Target, a DUF1801 domain-containing protein from Mycoplasmatota: MSVIEPVVTKKHAAGTTPWRYPHHFPGKDHMMEKPTTLSAFAETLSEQGKAYFAELQALLHEADPDVCGTLFVHQPYYYSPRYETVKFHQRPSVMLTFFKDHVNVFAPGNIKYEPLLSDYRFTAKHTMQIDFDQPLHKELLVSLFKDSLHPKAA

Starting binder, a 64-residue minibinder: MSFSYVLLQILEDILDISPDKLAKVFKEEVKKIMAAIKSGKNEEEVLKEIKDLLDKAFEIAKEE

Predicted complex (target, then binder):
Amino acid sequence: MSVIEPVVTKKHAAGTTPWRYPHHFPGKDHMMEKPTTLSAFAETLSEQGKAYFAELQALLHEADPDVCGTLFVHQPYYYSPRYETVKFHQRPSVMLTFFKDHVNVFAPGNIKYEPLLSDYRFTAKHTMQIDFDQPLHKELLVSLFKDSLHPKAA
Amino acid sequence: MSFSYVLLQILEDILDISPDKLAKVFKEEVKKIMAAIKSGKNEEEVLKEIKDLLDKAFEIAKEE
Repeated sequence: MSVIEPVVTKKHAAGTTPWRYPHHFPGKDHMMEKPTTLSAFAETLSEQGKAYFAELQALLHEADPDVCGTLFVHQPYYYSPRYETVKFHQRPSVMLTFFKDHVNVFAPGNIKYEPLLSDYRFTAKHTMQIDFDQPLHKELLVSLFKDSLHPKAA
Repeated sequence: MSFSYVLLQILEDILDISPDKLAKVFKEEVKKIMAAIKSGKNEEEVLKEIKDLLDKAFEIAKEE
């Protein structure tokens, strides 16, 4: 039961003192949409983006059923709870950044798996780029995510 | 010392996701951040600078 159910236990309970929303929303066009949760982030994506996001998250959970997901700079960011006591910027992690027609995957495992995933594009710095017309190589990606979330298995 | 592979990777690769003319500006900002990391500056302040840079870069790459 303790898997990554995003069981947010510490929400501002109902008794939270109401924030001073001293104003109704400004006369702007309603928010530029900075999502604060993975669910809100998903709502910003096209239908293709949502499908890839859902599948990639499922692969991350398969790689580690306890994986923690959050947003970093408004983009999905994942790490193993075994590193919760490590400073956030030092944790082994996987980061996804979504664009109109592809997703970038930042992960330490990219270098090892690049030769096996050669139909994907990789930048000179080994960022994996998956276009939204390519199939996901699920078994290889799960292995890549395992190595990325738990480097060295050590 | 101290910043994860992913953060360093994205900092070095940010120029591939930015429009060409803006890459020069981001390149200098990335150099300053990498130097601050190397010198052992306050990591929380450096992390804030990284977040600010990435926020600008992602917004530009998303729209133009």

No laboratory binding measurements enter this account; the structures and the outcomes alike are computed.

The site on the target is largely aromatic and nonpolar. Phe72, Tyr77, Met95, Thr97 and Phe106 lie on its strands, with Phe88, His89 and Gln90 on a neighboring helix. Polar and charged residues surround this core: Lys34, Lys87, Lys125, Thr123 and Thr127.

The binder meets the site with a short N-terminal loop and two helices. In the starting model, the loop ran along His89 and Gln90. Helix 1 placed Val6, Leu7 and Ile10 against the nonpolar core, and Glu12 and Asp13 near Lys125 and the threonines. Helix 3 added Leu47, Lys51, Leu54 and Phe58, while Glu43 paired with the target's Lys87. Helix 2 faced away. Each design below is compared with the reference, meaning the best design so far; at first, that is the starting binder.

## Design 1: S2K

Binder residue 2 sits in the N-terminal loop. Ser2 made a hydrogen bond to the target's Gln90 through its backbone, so its side chain had no listed role. The edit put a long, positively charged side chain there.

The design ranked better than the reference and replaced it. Lys2 kept the same backbone hydrogen bond. Elsewhere, the binder's Val6 now touched Ser93 and its Asp55 touched Val73. These small changes do not clearly explain the gain.

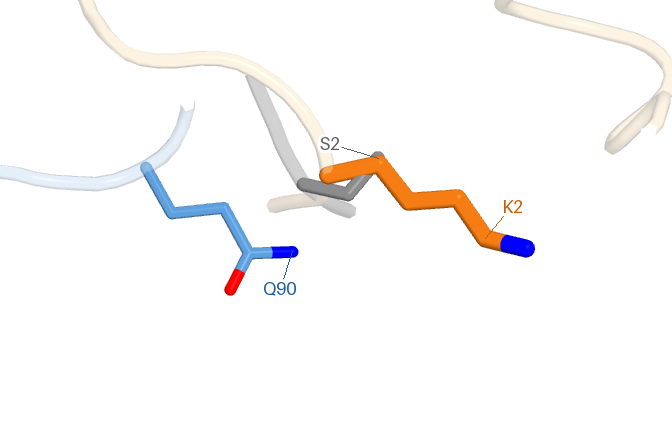
S2K in the binder's loop, with the old side chain in gray, the new one in orange and the target's Gln90 in blue. Here and below, any dashes link polar atoms that lie close in one sampled model; the discussion ignores those that don't recur across predictions.

## Design 2: S4D

Ser4, also in the loop, was closely engaged: its backbone paired with the backbone of the target's His89, its side chain hydrogen-bonded to that same backbone, and it lay against Gln90. The edit introduced a larger, negatively charged side chain.

It ranked far worse, and the reference stayed. The model no longer placed the binder with confidence, so there are no new contacts to interpret. A likely reason is that this snug position has little tolerance for added size or charge.

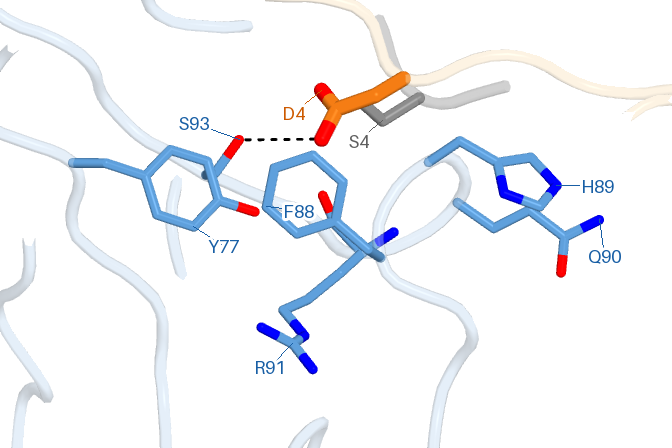
S4D, shown with target residues Tyr77, Phe88, His89, Gln90, Arg91 and Ser93.

## Design 3: F58L

Phe58, on helix 3, packed against the target's Val73, Gln75, Met95 and Thr97. Leucine is also nonpolar, but smaller and without an aromatic ring.

This design fell far below the reference, which was kept. Again the prediction gave no trustworthy placement of the binder. Leucine probably fills less of the space that the phenylalanine ring had occupied.

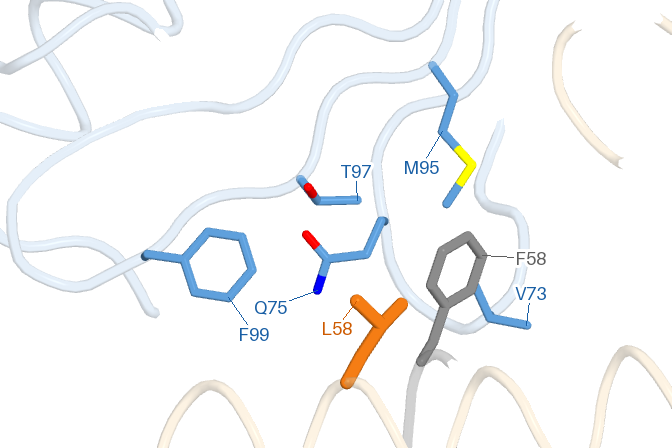
F58L, shown with target residues Val73, Gln75, Met95, Thr97 and Phe99.

## Design 4: L47F

Leu47, on helix 3, rested on the target's Phe72 and His89. Here the edit ran the other way, from leucine to the larger, aromatic phenylalanine.

The result ranked better and became the new reference. Phe47 held both earlier contacts and added Phe88, while the binder shifted somewhat and Val6 lost its touch on Ser93. The broader aromatic side chain likely suits a patch that is itself rich in aromatic residues.

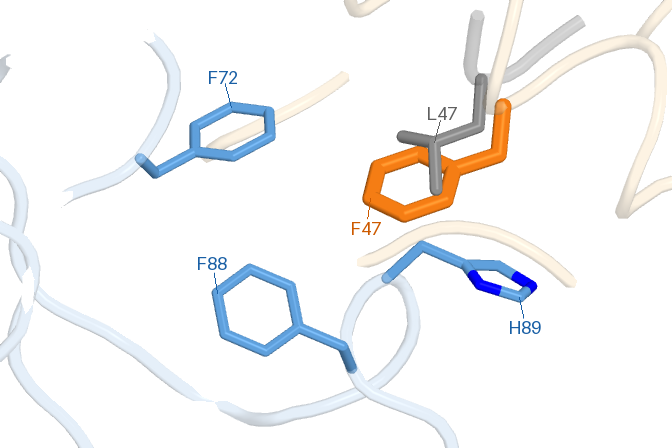
L47F, shown with target residues Phe72, Phe88 and His89.

## Design 5: L7M/I10M/L22Y

Two of these edits were on helix 1. Leu7 packed on the target's Phe72 and His89, and Ile10 on Met95 and Phe106. The third, at Leu22 on helix 2, was at a position without a lasting target contact.

Together they ranked better, and all three were carried forward. Met7 reached Tyr77 and Phe88 as well as the earlier pair, and Met10 added Phe72. Tyr22 still had no steady contact. The binder's Asp16 now met Thr123, and its Lys62 met Phe99. Methionine's long, flexible side chain may explain the wider contacts, but the edits were not tested apart, so none can be credited alone.

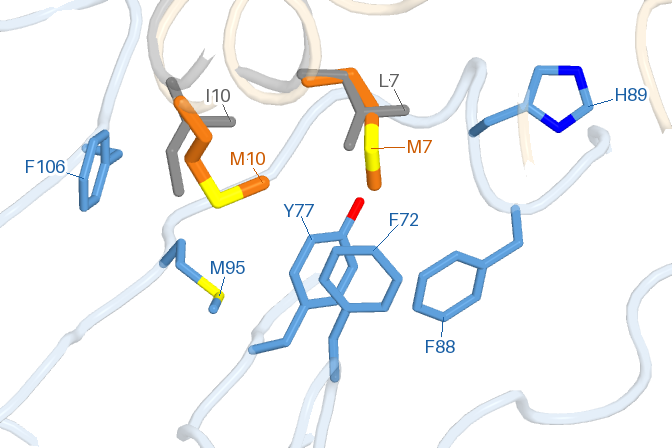
L7M and I10M, shown with target residues Phe72, Tyr77, Phe88, His89, Met95 and Phe106.

## Design 6: M7H

This edit returned to position 7, where Met7 of the reference covered the target's Phe72, Tyr77, Phe88 and His89. Histidine brought a ring, but a more polar one.

The design ranked far worse and was set aside. His7 kept Phe72, Tyr77 and His89 but lost Phe88, and the binder's Lys62 let go of Phe99. The greater polarity of histidine is a plausible cause in such a nonpolar setting.

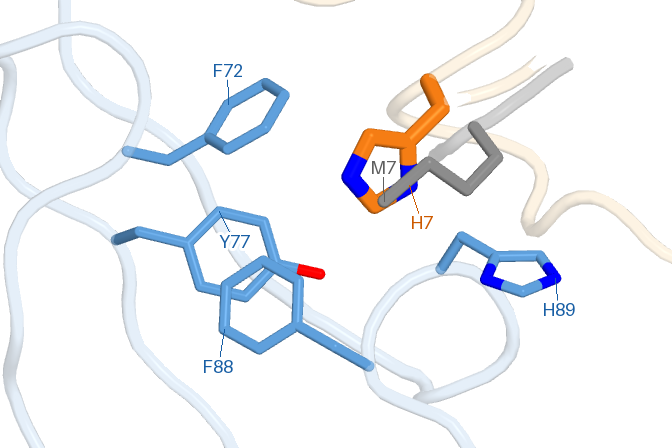
M7H, shown with target residues Phe72, Tyr77, Phe88 and His89.

## Design 7: D13S/K51E/D55E

Asp13, on helix 1, hydrogen-bonded to the target's Thr123 and Thr127 and also lay against Phe106 and Thr123. On helix 3, Lys51 packed on Phe72 and Val73, while Asp55 formed a salt bridge with Lys34 and touched Val73.

The combination ranked about level with the reference, which stayed in place. Ser13 kept only Phe106, and the binder's Glu12 lost its salt bridge with Lys125. Glu51 held both of its contacts; Glu55 kept the bridge to Lys34 and gained a hydrogen bond to His74. Losses and gains may have offset each other, though the combination cannot show that.

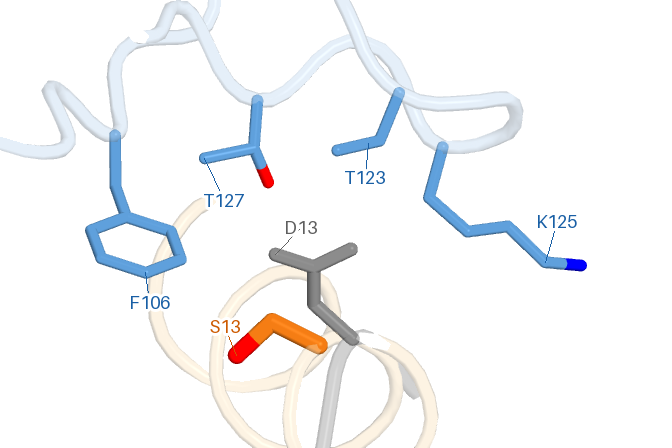
D13S, shown with target residues Phe106, Thr123, Lys125 and Thr127.

## Design 8: V25E/K51E/D52E

Val25 on helix 2 and Asp52 on helix 3 had no steady contact with the target. Lys51 was the only one of the three that did, packing on Phe72 and Val73.

The ranking barely moved, and the reference was retained. Glu51 kept Phe72 but not Val73, and the other two replacements remained without contacts. Elsewhere, the binder's Asp16 hydrogen-bonded to the backbone of Ala124, and Glu44 paired with Lys87. The site apparently makes no strict demand on the charge at position 51.

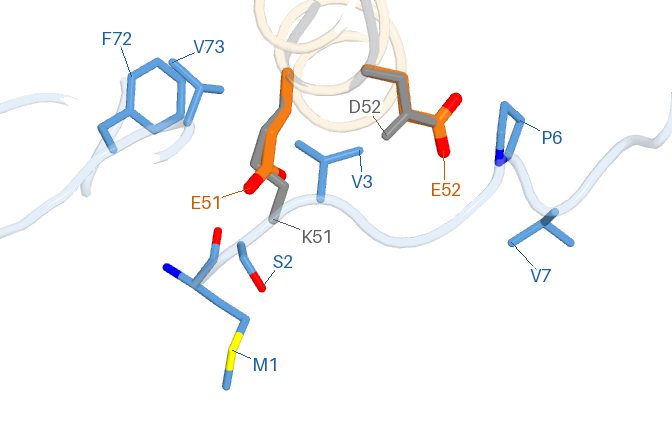
K51E and D52E, with the old binder laid onto the new pose, shown with target residues Met1, Ser2, Val3, Pro6, Val7, Phe72 and Val73.

## Design 9: S4D/Y5P/V25E

Ser4 still held the target's His89 and Gln90 as before. Next to it, at the start of helix 1, Tyr5 packed on Ala107, Pro108 and Ile111. Val25 faced away from the target.

This set ranked far worse, leaving the reference unchanged. The binder was placed this time, and Asp4 kept the backbone pairing with His89 while gaining Arg91 and a hydrogen bond to Ser93. Pro5, however, had no steady contact, and the binder's Glu59 lost its salt bridge with Lys34. Losing the large aromatic side chain at position 5 may have hurt, but S4D was present too.

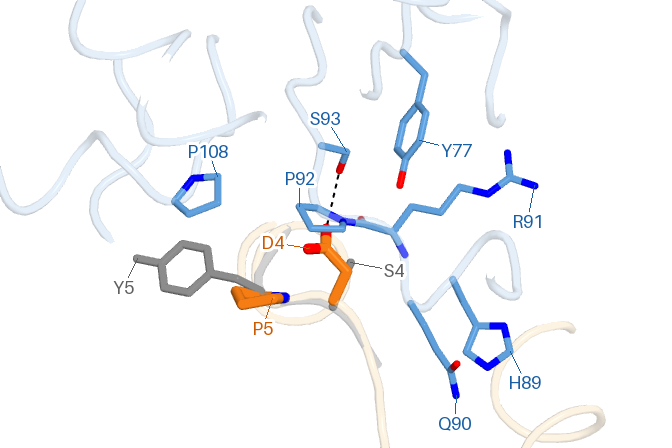
S4D and Y5P, shown with target residues Tyr77, His89, Gln90, Arg91, Pro92, Ser93 and Pro108.

## Design 10: D13S

Here the edit at position 13 was tried alone. Asp13 had its hydrogen bonds to the target's Thr123 and Thr127, along with packing on Phe106 and Thr123.

The outcome was roughly equal to the reference, which was kept. Ser13 retained only Phe106. The binder shifted, bringing its Ile17 to Phe99 and its Val25 to the target's Trp19. Those new contacts may have made up for the lost hydrogen bonds.

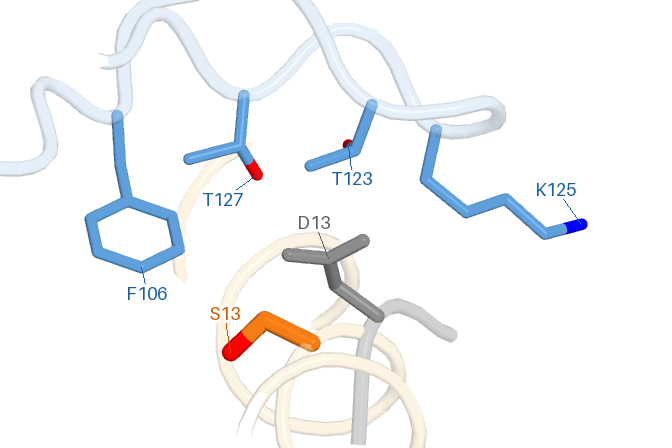
D13S alone, shown with target residues Phe106, Thr123, Lys125 and Thr127.

## Design 11: S4D/Y5L/V30A

Ser4 and Tyr5 were edited together again, this time with leucine at position 5. Tyr5 had covered the target's Ala107, Pro108 and Ile111. Val30, on helix 2, had no lasting contact.

The design ranked far worse, and the reference held. Asp4 again bonded to Ser93 and kept its backbone pairing with His89, yet Leu5 made only a marginal contact with Pro108. Leucine's smaller side chain probably covers less of this patch, although the share due to each edit remains unknown.

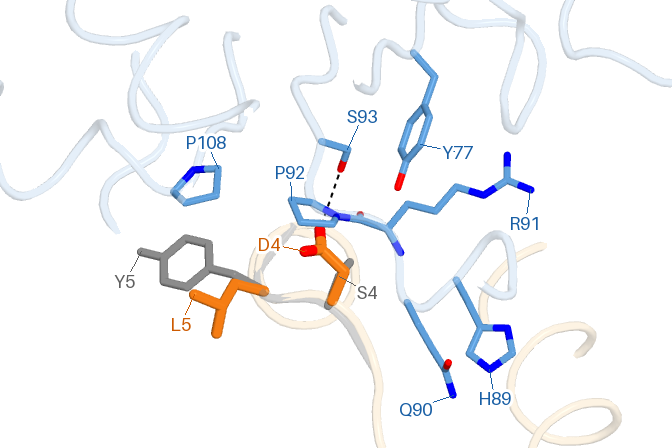
S4D and Y5L, shown with target residues Tyr77, His89, Gln90, Arg91, Pro92, Ser93 and Pro108.

## Design 12: E63S

Glu63 lies near the end of helix 3, without a steady contact to the target. The edit removed its negative charge and shortened the side chain.

There was no real change in rank, and the reference remained. Ser63 also made no lasting contact, which fits a position outside the interface.

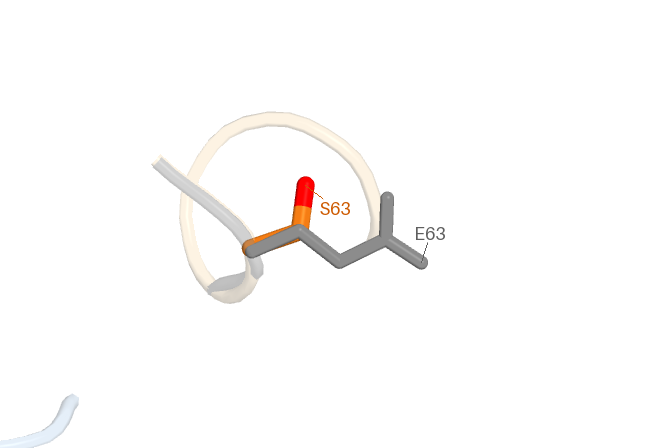
E63S, at a position with no target residue close enough to be drawn.

## Design 13: L54I

Leu54, on helix 3, packed on the target's Phe72 and Val73. Isoleucine has the same number of atoms and is just as nonpolar, but it branches closer to the backbone.

The design ranked worse, so leucine stayed. Ile54 lost Phe72 and only grazed Val73. Since size and polarity hardly differ, the shape of the side chain is the likelier cause.

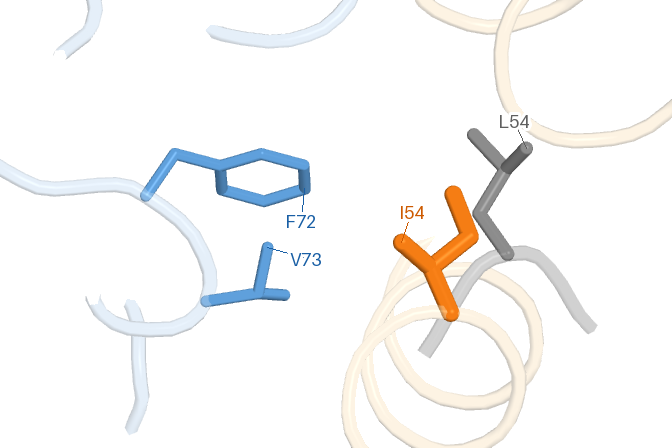
L54I, shown with target residues Phe72 and Val73.

## Design 14: D55E

Asp55, on helix 3, formed a salt bridge with the target's Lys34 and touched Val73. Glutamate keeps the charge on a longer side chain.

Its rank was about the same, and the reference was not replaced. Glu55 hydrogen-bonded to His74 and packed on Val73 and His74, but its bridge to Lys34 was gone. One polar contact seems to have stood in for another.

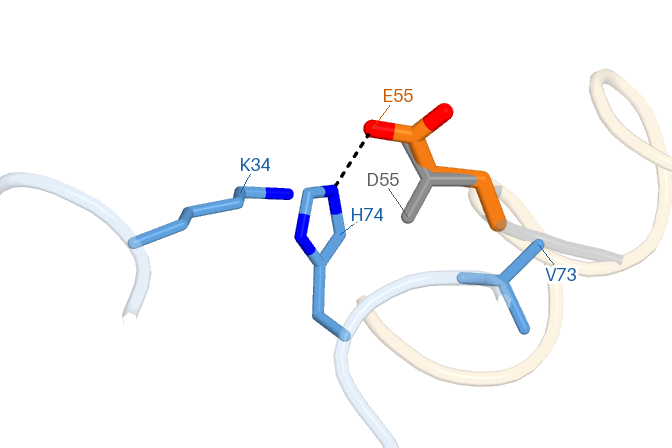
D55E, shown with target residues Lys34, Val73 and His74.

## Design 15: V6A

Val6, on helix 1, packed on the target's Phe106. Alanine is nonpolar too, but smaller.

This edit ranked far worse and was dropped. Ala6 was still modelled against Phe106, and against Met95 as well, so its own contacts do not account for the drop. The binder did lose its Glu12 bridge to Lys125 and the Lys62 contact with Phe99. The smaller side chain may simply bury less nonpolar surface.

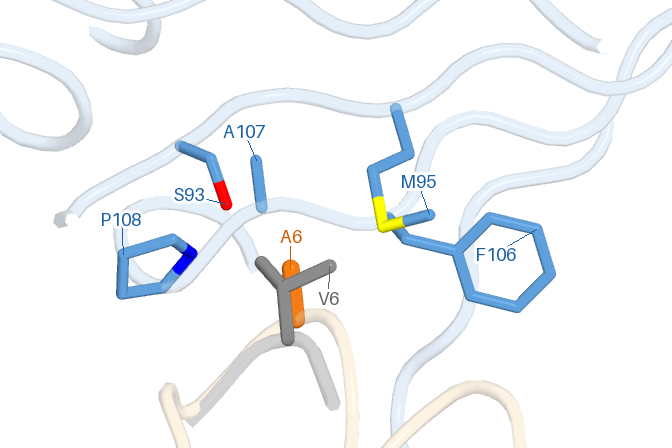
V6A, shown with target residues Ser93, Met95, Phe106, Ala107 and Pro108.

## Design 16: D55Y

At position 55, the reference still had Asp55 bridging to the target's Lys34 and touching Val73. Tyrosine replaced the charge with a large aromatic side chain.

Neither version stood out in rank, and the reference was kept. Tyr55 hydrogen-bonded to Lys34 and packed on Val73 and His74. Its added packing may have compensated for the lost charge pairing.

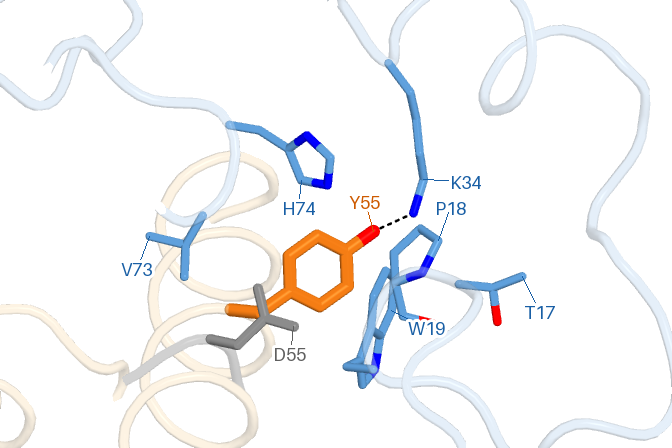
D55Y, shown with target residues Thr17, Pro18, Trp19, Lys34, Val73 and His74.

## Design 17: K2E/E12Y/L54Y

Lys2 bonded to the target's Gln90 through its backbone. Glu12, on helix 1, packed on Lys125 and formed a salt bridge with it, and Leu54 rested on Phe72 and Val73.

The three together came out about even with the reference, which stayed. Glu2 kept the backbone bond, Tyr12 kept the packing on Lys125 without the bridge, and Tyr54 exchanged Phe72 for Met95. The binder also shifted: Val6 gained Ser93 and Met95, while Gln9 and Asp13 lost some hydrogen bonds. With so many changes at once, no single cause can be assigned.

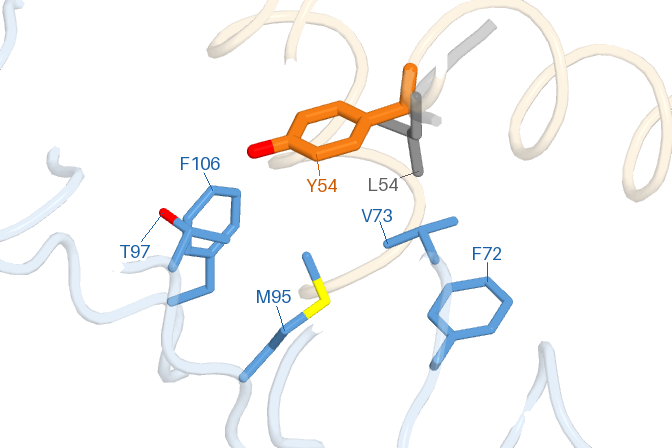
L54Y, shown with target residues Phe72, Val73, Met95, Thr97 and Phe106.

## Design 18: S4M

Ser4 was edited once more, with its bonds to the target's His89 and its contact with Gln90 still in place. Methionine is larger than serine, nonpolar and uncharged.

The design ranked far worse, and the reference stood. No dependable placement of the binder emerged. Methionine cannot supply the side-chain hydrogen bond that serine made, and its bulk may also be unwelcome.

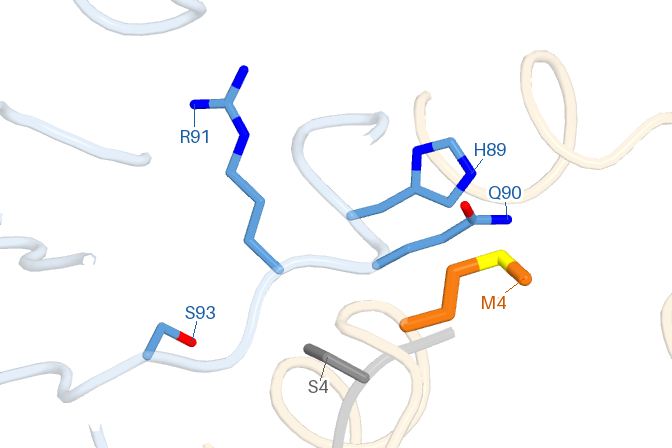
S4M, laid onto the earlier design's pose, shown with target residues His89, Gln90, Arg91 and Ser93.

## Design 19: D13M

Asp13 still held the target's Thr123 and Thr127 by hydrogen bonds and packed on Phe106 and Thr123. The edit introduced a long, nonpolar side chain.

It ranked far worse, so Asp13 was kept. Met13 touched only Phe106. The binder shifted, losing Glu12's bridge to Lys125 and the contacts of Asp16 and Ala61, while gaining others. Serine at this position lost the same hydrogen bonds at little cost, so their absence alone is not a sufficient explanation; a bulky nonpolar side chain beside polar residues may be the problem.

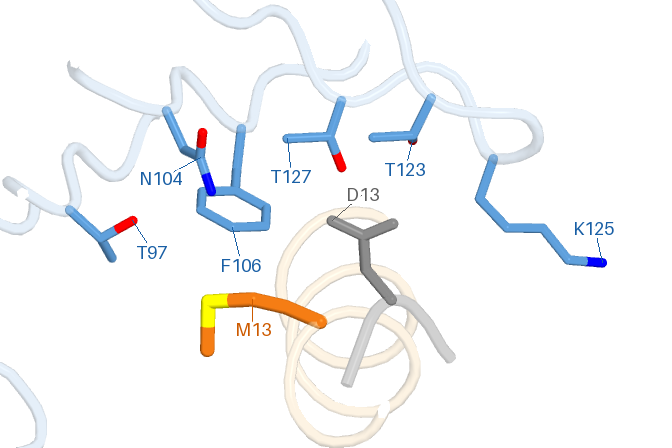
D13M, shown with target residues Thr97, Asn104, Phe106, Thr123, Lys125 and Thr127.

## The best design

The best design carries S2K, L47F, L7M, I10M and L22Y, and it ranked far better than the starting binder: MKFSYVMLQMLEDILDISPDKYAKVFKEEVKKIMAAIKSGKNEEEVFKEIKDLLDKAFEIAKEE

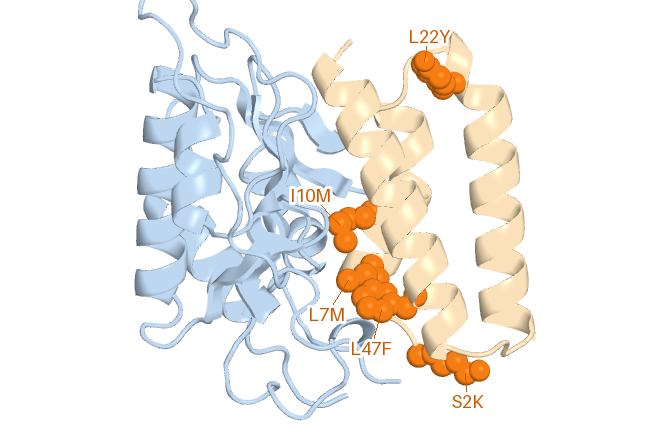
The whole final complex, with the target in pale blue, the binder in pale orange and the side chains that differ from the start as orange spheres.

## What this target wants from a binder

The predictions favor a nonpolar face on helices 1 and 3, matched to the target's aromatic core. On helix 3, phenylalanine was preferred to leucine at both 47 and 58. Position 54 favored leucine over isoleucine; tyrosine held level there, but only alongside other edits. On helix 1, valine at 6 did much better than alanine, and methionine at 7 much better than histidine. Methionine at 10 came in a successful group, so its own value is unproven.

At the N-terminal loop, the predictions favor serine at 4, which is small and can hydrogen-bond to the target's His89. Aspartate and methionine each fared far worse there alone. Tyrosine at 5 appears useful against Ala107, Pro108 and Ile111, but its replacements were tried only together with S4D. Lysine at 2 helped for reasons the contacts leave unclear, and glutamate there was tested only in a group that ranked level.

The polar rim is more forgiving. Position 13 accepted aspartate or serine but not methionine, and position 55 accepted aspartate, glutamate or tyrosine near Lys34 and His74. Glutamate at 51 appeared only in combinations, both of them neutral. Position 63, away from the target, tolerated serine.

What the predictions advise against is adding bulk at position 4, shrinking the side chains at 6 and 58, placing a more polar ring at 7, and putting a long nonpolar side chain at 13.